# Designing a Minibinder for a MerR Family Regulator

The target was a MerR family transcriptional regulator from Bacillota.

Target sequence: MNITEAGKQTSLTPNTLRYYERIGLIPPVARNKGGTREYTSKDLCWIEFIKTMRSAGLSPGNFDRICRLVTARRHLAGSP

Starting binder sequence: SDEEQMAYVERQAELGEREHERTMKEAKRIEKEIESEELLAEFRRLVASIKRDYRKFMRAAEKLLAVIAADMQ

In silico complex, binder last:
Amino acid sequence: MNITEAGKQTSLTPNTLRYYERIGLIPPVARNKGGTREYTSKDLCWIEFIKTMRSAGLSPGNFDRICRLVTARRHLAGSP
Amino acid sequence: SDEEQMAYVERQAELGEREHERTMKEAKRIEKEIESEELLAEFRRLVASIKRDYRKFMRAAEKLLAVIAADMQ
């Protein structure tokens, strides 16, 4: 599938997909005879793995989300 | 190589599991301190979102490992 269809299936922009390849988060994507990226099911599995890894708390975002809620609790419950 | 890719995915899954366990322990501790029912409901929705993202990550890891293993045959 092409980059536009791969982006739709993974809910990522074409620019994000190129970025993932450029910085080495996913393996290089093969090109077809016309020189256009041709995404395979293996490529989509890699993209989904990276996307979900970034969402699932291998990023500091989950701890920050919990900390923000705790801070809001203290602000509401204990603030004059 | 496929072996290096498999080892990488396995390492990331292990790190993700460890971080998830740490996050869940902190979430249980914080939950006990929340007295407002509105804040508690919001906190539980946040925790549910984190759990859902973790399940998606683990399923994506399993599927990717299976695809890499199939290529190694």
């Amino acid at each position: 599938m092409n980059i536009t269809e791969a982006g739709k299936q993974t809910s990522l922009t074409p620019n994000t997909l190129r970025y993932y390849e450029r910085i080495g988060l996913i393996p290089p994507v093969a090109r077809n005879k016309g020189g256009t990226r041709e995404y395979t099911s293996k490529d989509l599995c890699w993209i989904e793995f990276i996307k979900t890894m970034r969402s699932a708390g291998l990023s500091p975002g989950n701890f920050d989300r919990i900390c923000r809620l705790v801070t809001a609790r203290r602000h509401l419950a204990g603030s004059p | 190589s496929d072996e290096e890719q498999m080892a990488y995915v396995e390492r990331q899954a292990e790190l993700g599991e460890r971080e998830h366990e740490r996050t869940m322990k902190e979430a249980k501790r914080i939950e006990k301190e929340i007295e407002s029912e509105e804040l508690l409901a919001e906190f539980r929705r946040l925790v549910a979102s984190i759990k859902r993202d973790y399940r998606k990550f683990m399923r994506a890891a399993e599927k990717l490992l299976a695809v890499i293993a199939a290529d190694m045959q």

All structures and binding effects described here were computed, and none was measured.

## Around target Phe49 and Thr52

The first trial put valine in place of binder Ala13, arginine in place of Leu15 and serine in place of Ala60. Ala13 had no lasting contact, Leu15 grazed target Leu58, and Ala60 lay against target Glu48 and Phe49. Predicted affinity increased, and this design became the baseline, the best so far and the parent of subsequent trials. Ser60 gave up Phe49 but hydrogen-bonded to target Thr52. That bond plausibly helped, though it was not tested alone.

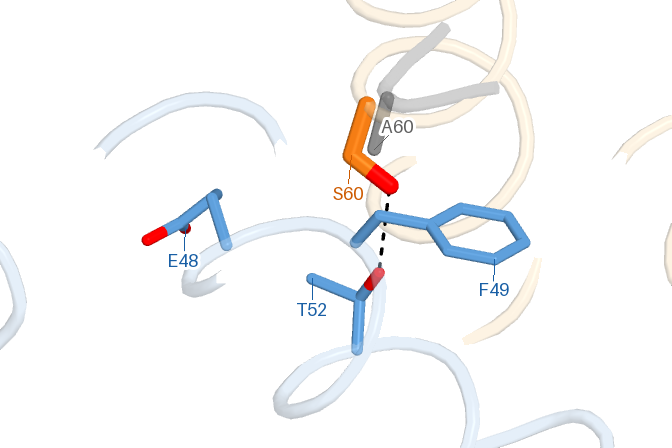
Serine in place of Ala60 near target Glu48, Phe49 and Thr52, with the old side chain gray, the new one orange and target residues blue. In every panel, a dashed line is a polar contact in that particular model; the text follows the consensus of the predictions, so the two can differ.

Next came valine in place of Phe57, whose ring on the binder's second helix covered target Phe49, Thr52, Met53 and Ala56. The substitution hurt modelled binding. Valine reached target Leu58 but lost Phe49 and Ala56, suggesting that it was too small for this largely hydrophobic patch.

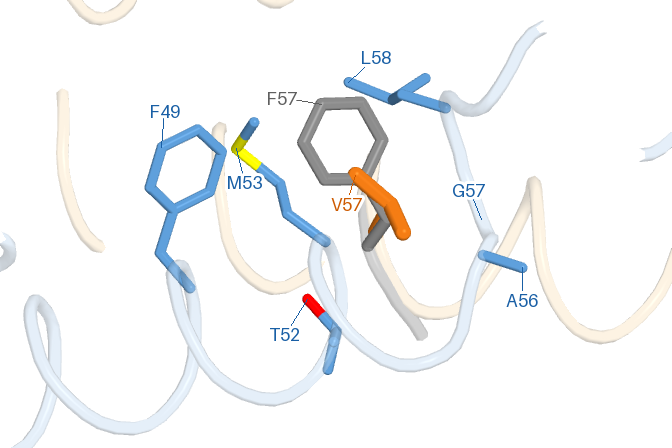
Valine in place of Phe57, with target Phe49, Thr52, Met53, Ala56 and Leu58.

The third trial combined tryptophan in place of Phe57, tyrosine in place of both Ser60 and Lys63, and isoleucine in place of Leu64. Binder Lys63 had brushed target Cys45, while Leu64 met Cys45, Trp46 and Phe49. The set was likely very detrimental to binding. No reliable complex emerged, perhaps because the larger rings crowded the interface.

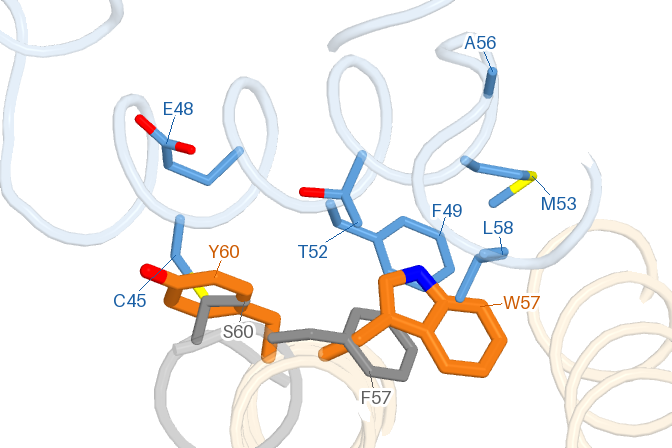
Tryptophan in place of Phe57 and tyrosine in place of Ser60, near target Glu48, Phe49, Thr52 and Met53.

Another trial placed leucine, alanine and histidine in place of binder Ile50, Tyr54 and Phe57, respectively. Ile50 had touched target Asn62 and Ile66, and Tyr54 skimmed Ala56. The result was probably looser than the baseline. Leu50 kept only Ile66, and His57 lost Ala56 while hydrogen-bonding to target Thr52 and the Met53 backbone. These bonds may not have repaid the burial of a polar ring.

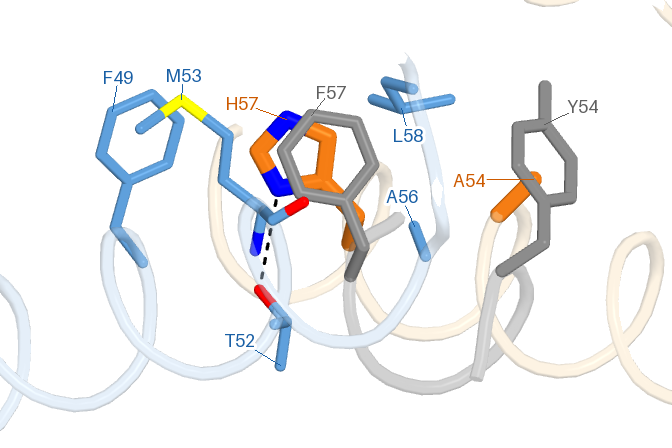
Histidine in place of Phe57 and alanine in place of Tyr54, near target Phe49, Thr52, Met53 and Ala56.

## From target Lys42 to Ala56

Toward the binder's C-terminus, isoleucine went in place of Leu64, arginine in place of Ile68 and glutamate in place of Asp71. Leu64 and Ile68 had flanked target Trp46, and Asp71 formed a salt bridge with target Lys42. The substitutions were expected to weaken the complex greatly. No dependable model resulted, although disturbed hydrophobic packing around Trp46 was a possible cause.

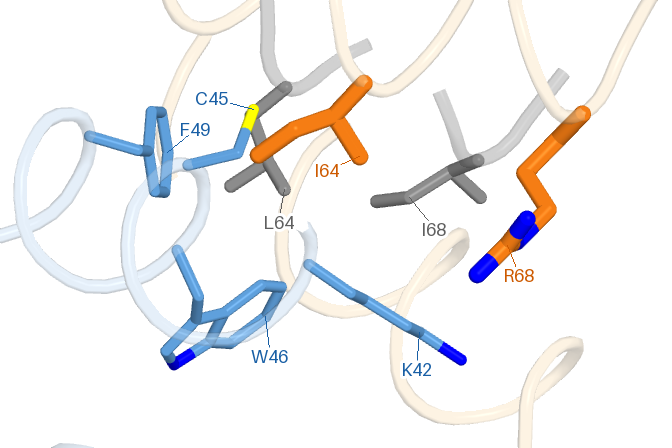
Isoleucine in place of Leu64 and arginine in place of Ile68, near target Lys42, Cys45, Trp46 and Phe49.

With alanine in place of binder Val67, which had rested against target Lys42, predicted binding stayed about the same. Alanine only grazed Lys42 and Cys45, and binder Ile68 lost target Trp46, so these contacts seemed to contribute little. The baseline was retained.

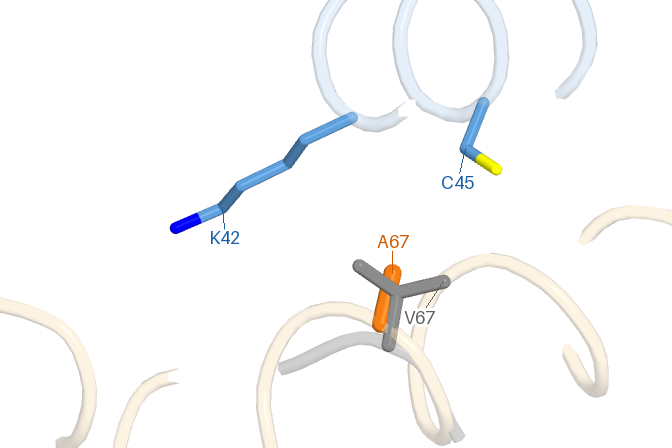
Alanine in place of Val67, beside target Lys42 and Cys45.

The seventh trial used phenylalanine in place of binder Asp2, tyrosine in place of Phe57 and alanine in place of Ser60. Asp2 had paired with target Lys42, while the others shared target Thr52. Computed affinity decreased. The salt bridge, the hydrogen bond to Thr52 and the ring's contact with Ala56 all disappeared, and any of these losses could have mattered.

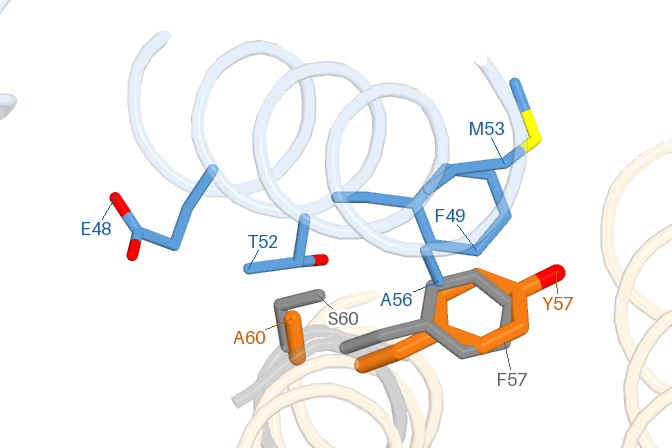
Tyrosine in place of Phe57 and alanine in place of Ser60, near target Glu48, Phe49, Thr52 and Ala56.

Isoleucine in place of Val9, a first-helix binder residue touching target Trp46 and Phe49, neither helped nor hurt modelled binding. It met the same rings, so the extra carbon apparently added nothing useful, and it was not kept.

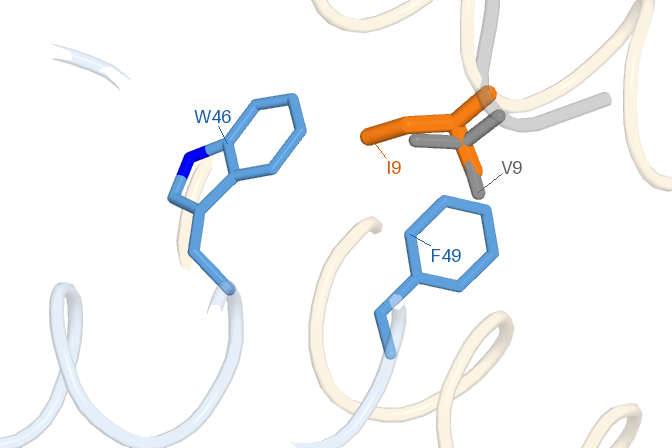
Isoleucine in place of Val9, beside target Trp46 and Phe49.

The next trial introduced isoleucine in place of binder Glu42, tyrosine in place of Phe43 and asparagine in place of Phe57. Glu42 had brushed target Leu69, Phe43 met Ile66, and Phe57 still covered its patch. The combination was likely highly detrimental, and no trustworthy complex was obtained. Small, polar asparagine seemed ill suited to that patch, but its effect was not isolated.

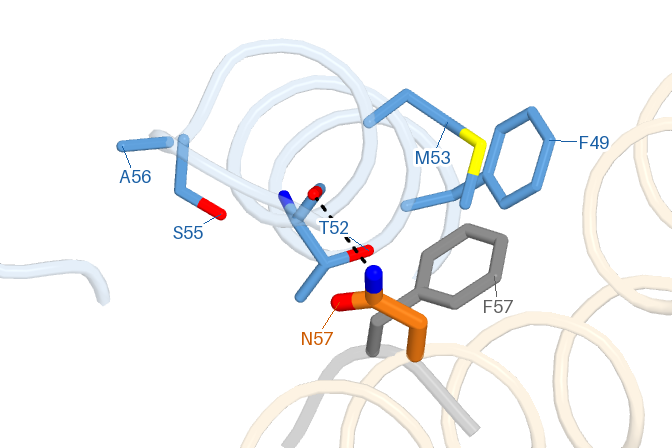
Asparagine in place of Phe57, with target Phe49, Thr52, Met53 and Ala56.

Arginine in place of binder Glu19, glutamate in place of Asp53 and isoleucine in place of Ala61 followed. The old residues had, respectively, skimmed target Gly57, contacted Ser55 and Ala56, and sat against Phe49. This design was probably far looser than the baseline. Its placement was uncertain, though isoleucine may have overfilled the space beside Phe49.

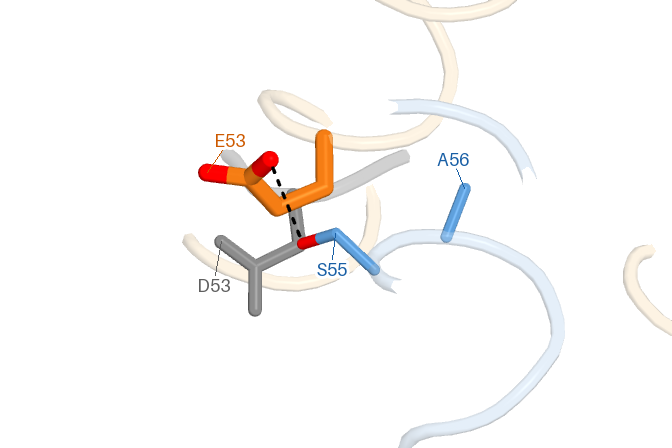
Glutamate in place of Asp53, near target Ser55 and Ala56.

## Around target Gly57 and Phe63

Lysine in place of binder Thr23, which had only grazed target Ile66, was expected to strengthen the complex, and it entered the baseline. Lys23 hydrogen-bonded to the backbone of target Ala56 and Gly57 and lay along Phe63. Its length and terminal amine probably suited this mixed site. The binder also shifted, losing some second-helix contacts while its Arg22 gained a salt bridge with target Asp64, and its Ile30 and Phe43 reached target Cys67.

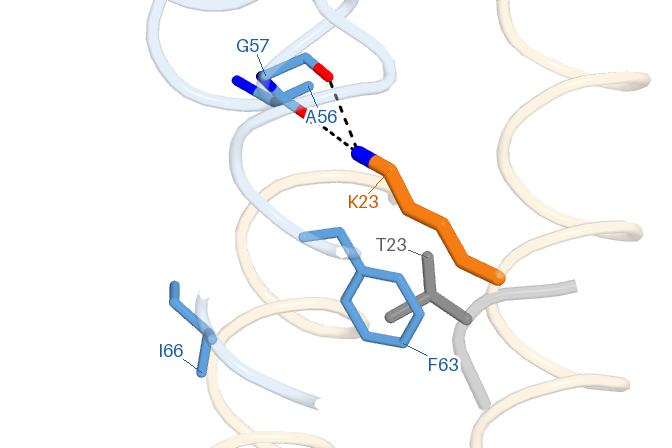
Lysine in place of Thr23, with target Ala56, Gly57, Phe63 and Ile66.

The twelfth trial put histidine in place of binder Phe43, glutamate in place of Ile50 and asparagine in place of Asp53. These had touched target Cys67 and Val70, Phe63, and Ser55, respectively. Predicted binding weakened. His43 and Glu50 made no lasting contacts, and the binder moved, breaking the bridge to target Asp64. Polar groups probably suited this hydrophobic surface poorly.

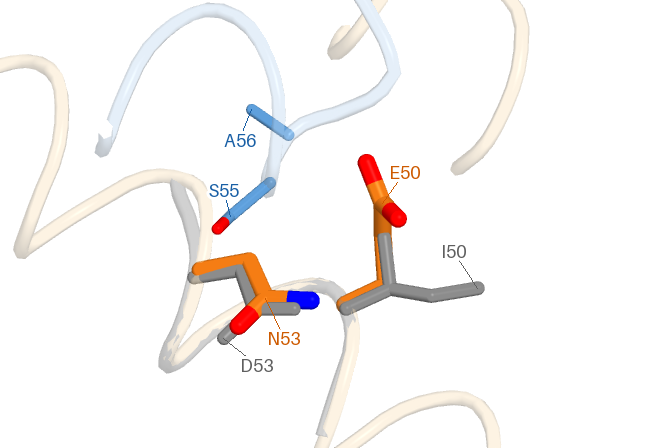
Asparagine in place of Asp53 and glutamate in place of Ile50, with the old binder overlaid on the new pose near target Ser55 and Ala56.

Aspartate in place of binder Gln5, leucine in place of Arg15 and isoleucine in place of Ala27 came next. Gln5 had met target Trp46, Arg15 now hydrogen-bonded to the Leu58 backbone, and Ala27 brushed Phe63. Modelled affinity was maintained, and the baseline stood. Asp5 kept Trp46, Leu15 lost the bond and Ile27 pressed against Phe63, so gains and losses may have cancelled.

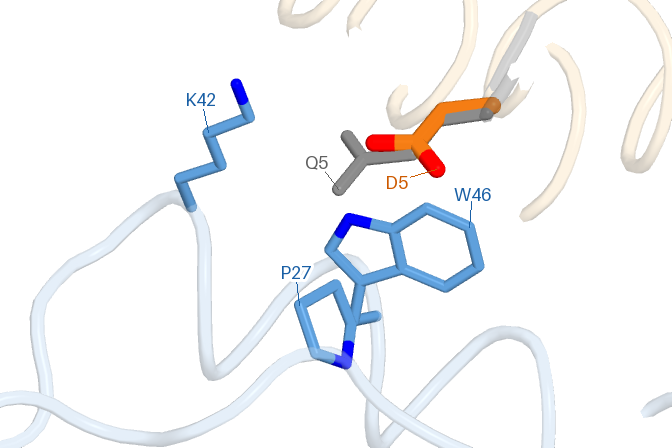
Aspartate in place of Gln5, with target Pro27, Lys42 and Trp46.

## From target Phe63 to His75

The following trial set alanine in place of both binder Glu4 and Val67, and leucine in place of Glu33. Glu4 had no stable contact, Val67 touched target Lys42, and Glu33 skimmed Thr71 and Arg74. The combination helped computed binding and became the baseline. Leu33 lay against target Arg74, binder Glu26 reached target Cys67, and binder Arg29 hydrogen-bonded to target Thr71. Ala67 had earlier appeared neutral, so these new contacts were the likelier explanation.

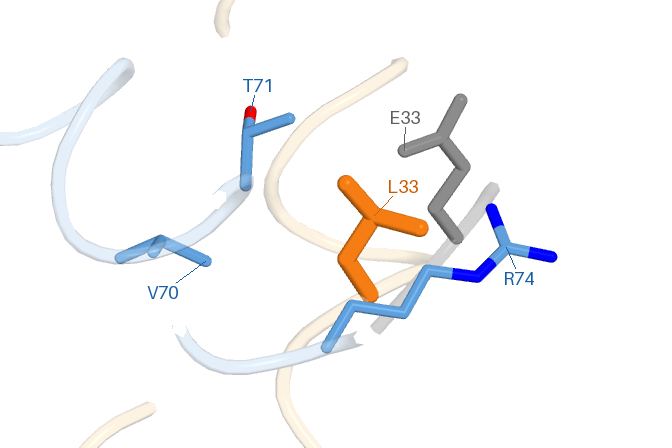
Leucine in place of Glu33, near target Val70, Thr71 and Arg74.

Then came lysine in place of binder Glu10, glutamate in place of Leu33, proline in place of Leu46 and valine in place of Ala67. Glu10 had no lasting partner, Leu33 met target Arg74, Leu46 met Phe63, and Ala67 grazed Lys42 and Cys45. The set was likely beneficial and was carried forward. The restored Glu33 formed a salt bridge with Arg74, Pro46 contacted target Ile66, and binder Glu35 hydrogen-bonded to target His75 and the Arg74 backbone. Proline, which usually disrupts helices, may have repositioned the nearby loop, but no substitution could be credited individually.

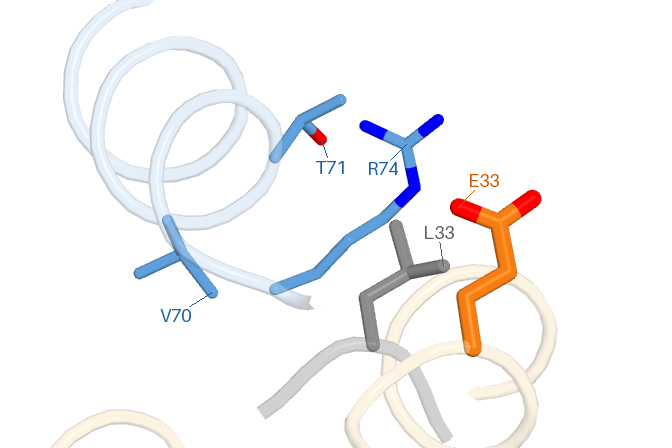
Glutamate in place of Leu33, near target Val70, Thr71 and Arg74.

Histidine in place of binder Phe43, which now spanned target Ile66, Cys67 and Val70, was tested alone. It was probably looser than the baseline. His43 lost those contacts and the binder shifted, separating its Arg22 from target Asp64 and its Lys23 and Glu26 from target Phe63. The hydrophobic ring had apparently helped hold the binder in position.

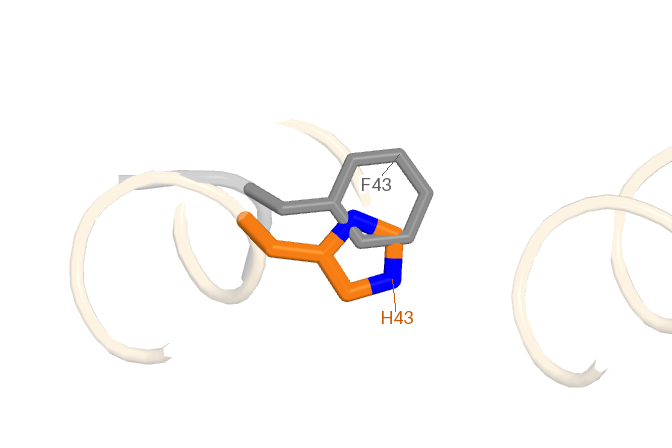
Histidine in place of Phe43, with the old binder overlaid on the new pose.

Glutamine in place of binder Arg22, phenylalanine in place of Lys23 and phenylalanine in place of Ile68 were tried together. Arg22 had paired with target Asp64, Lys23 engaged Ala56, Gly57 and Phe63, and Ile68 touched Trp46. The trial was expected to weaken the complex greatly. Phe68 kept Trp46, but Gln22 lost the salt bridge, Phe23 could not supply lysine's hydrogen bonds, and binder Glu35 disengaged. These polar losses were the probable cause.

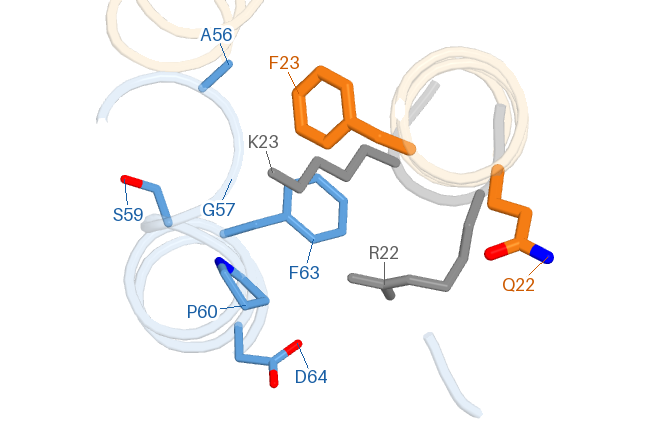
Phenylalanine in place of Lys23 and glutamine in place of Arg22, near target Ala56, Gly57, Phe63 and Asp64.

## The interface as a whole

The best design came from the fifteenth trial and was predicted to bind far better than the start. It carried Ala4, Lys10, Val13, Arg15, Lys23, Pro46 and Ser60.

Final sequence: SDEAQMAYVKRQVERGEREHERKMKEAKRIEKEIESEELLAEFRRPVASIKRDYRKFMRSAEKLLAVIAADMQ

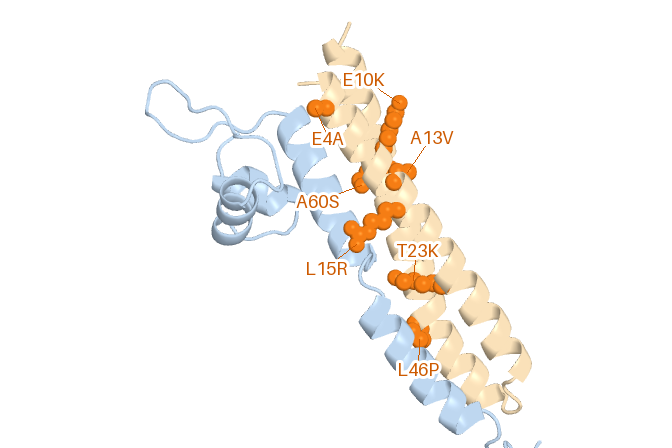
The final complex, with the target pale blue, the binder pale orange and side chains that differ from the start as orange spheres.

The predictions favored phenylalanine at binder position 57, against target Phe49, Thr52, Met53 and Ala56, and at position 43, against target Ile66, Cys67 and Val70. They also favored lysine at position 23, reaching the backbone of target Ala56 and Gly57. These preferences rested on single substitutions.

Evidence from combined substitutions suggested keeping binder Leu64 against target Trp46 and Phe49, small residues at positions 60 and 61, and a hydrophobic residue at 50. It also supported charge pairing of binder Asp2 and Asp71 with target Lys42, binder Arg22 with target Asp64, and binder Glu33 with target Arg74. Binder positions 9 and 67 tolerated modest size changes. The modelled results argued against shrinking Phe57, putting polar groups on the hydrophobic patches, adding bulk beside target Phe49, or giving up the polar contacts of Arg22 and Lys23.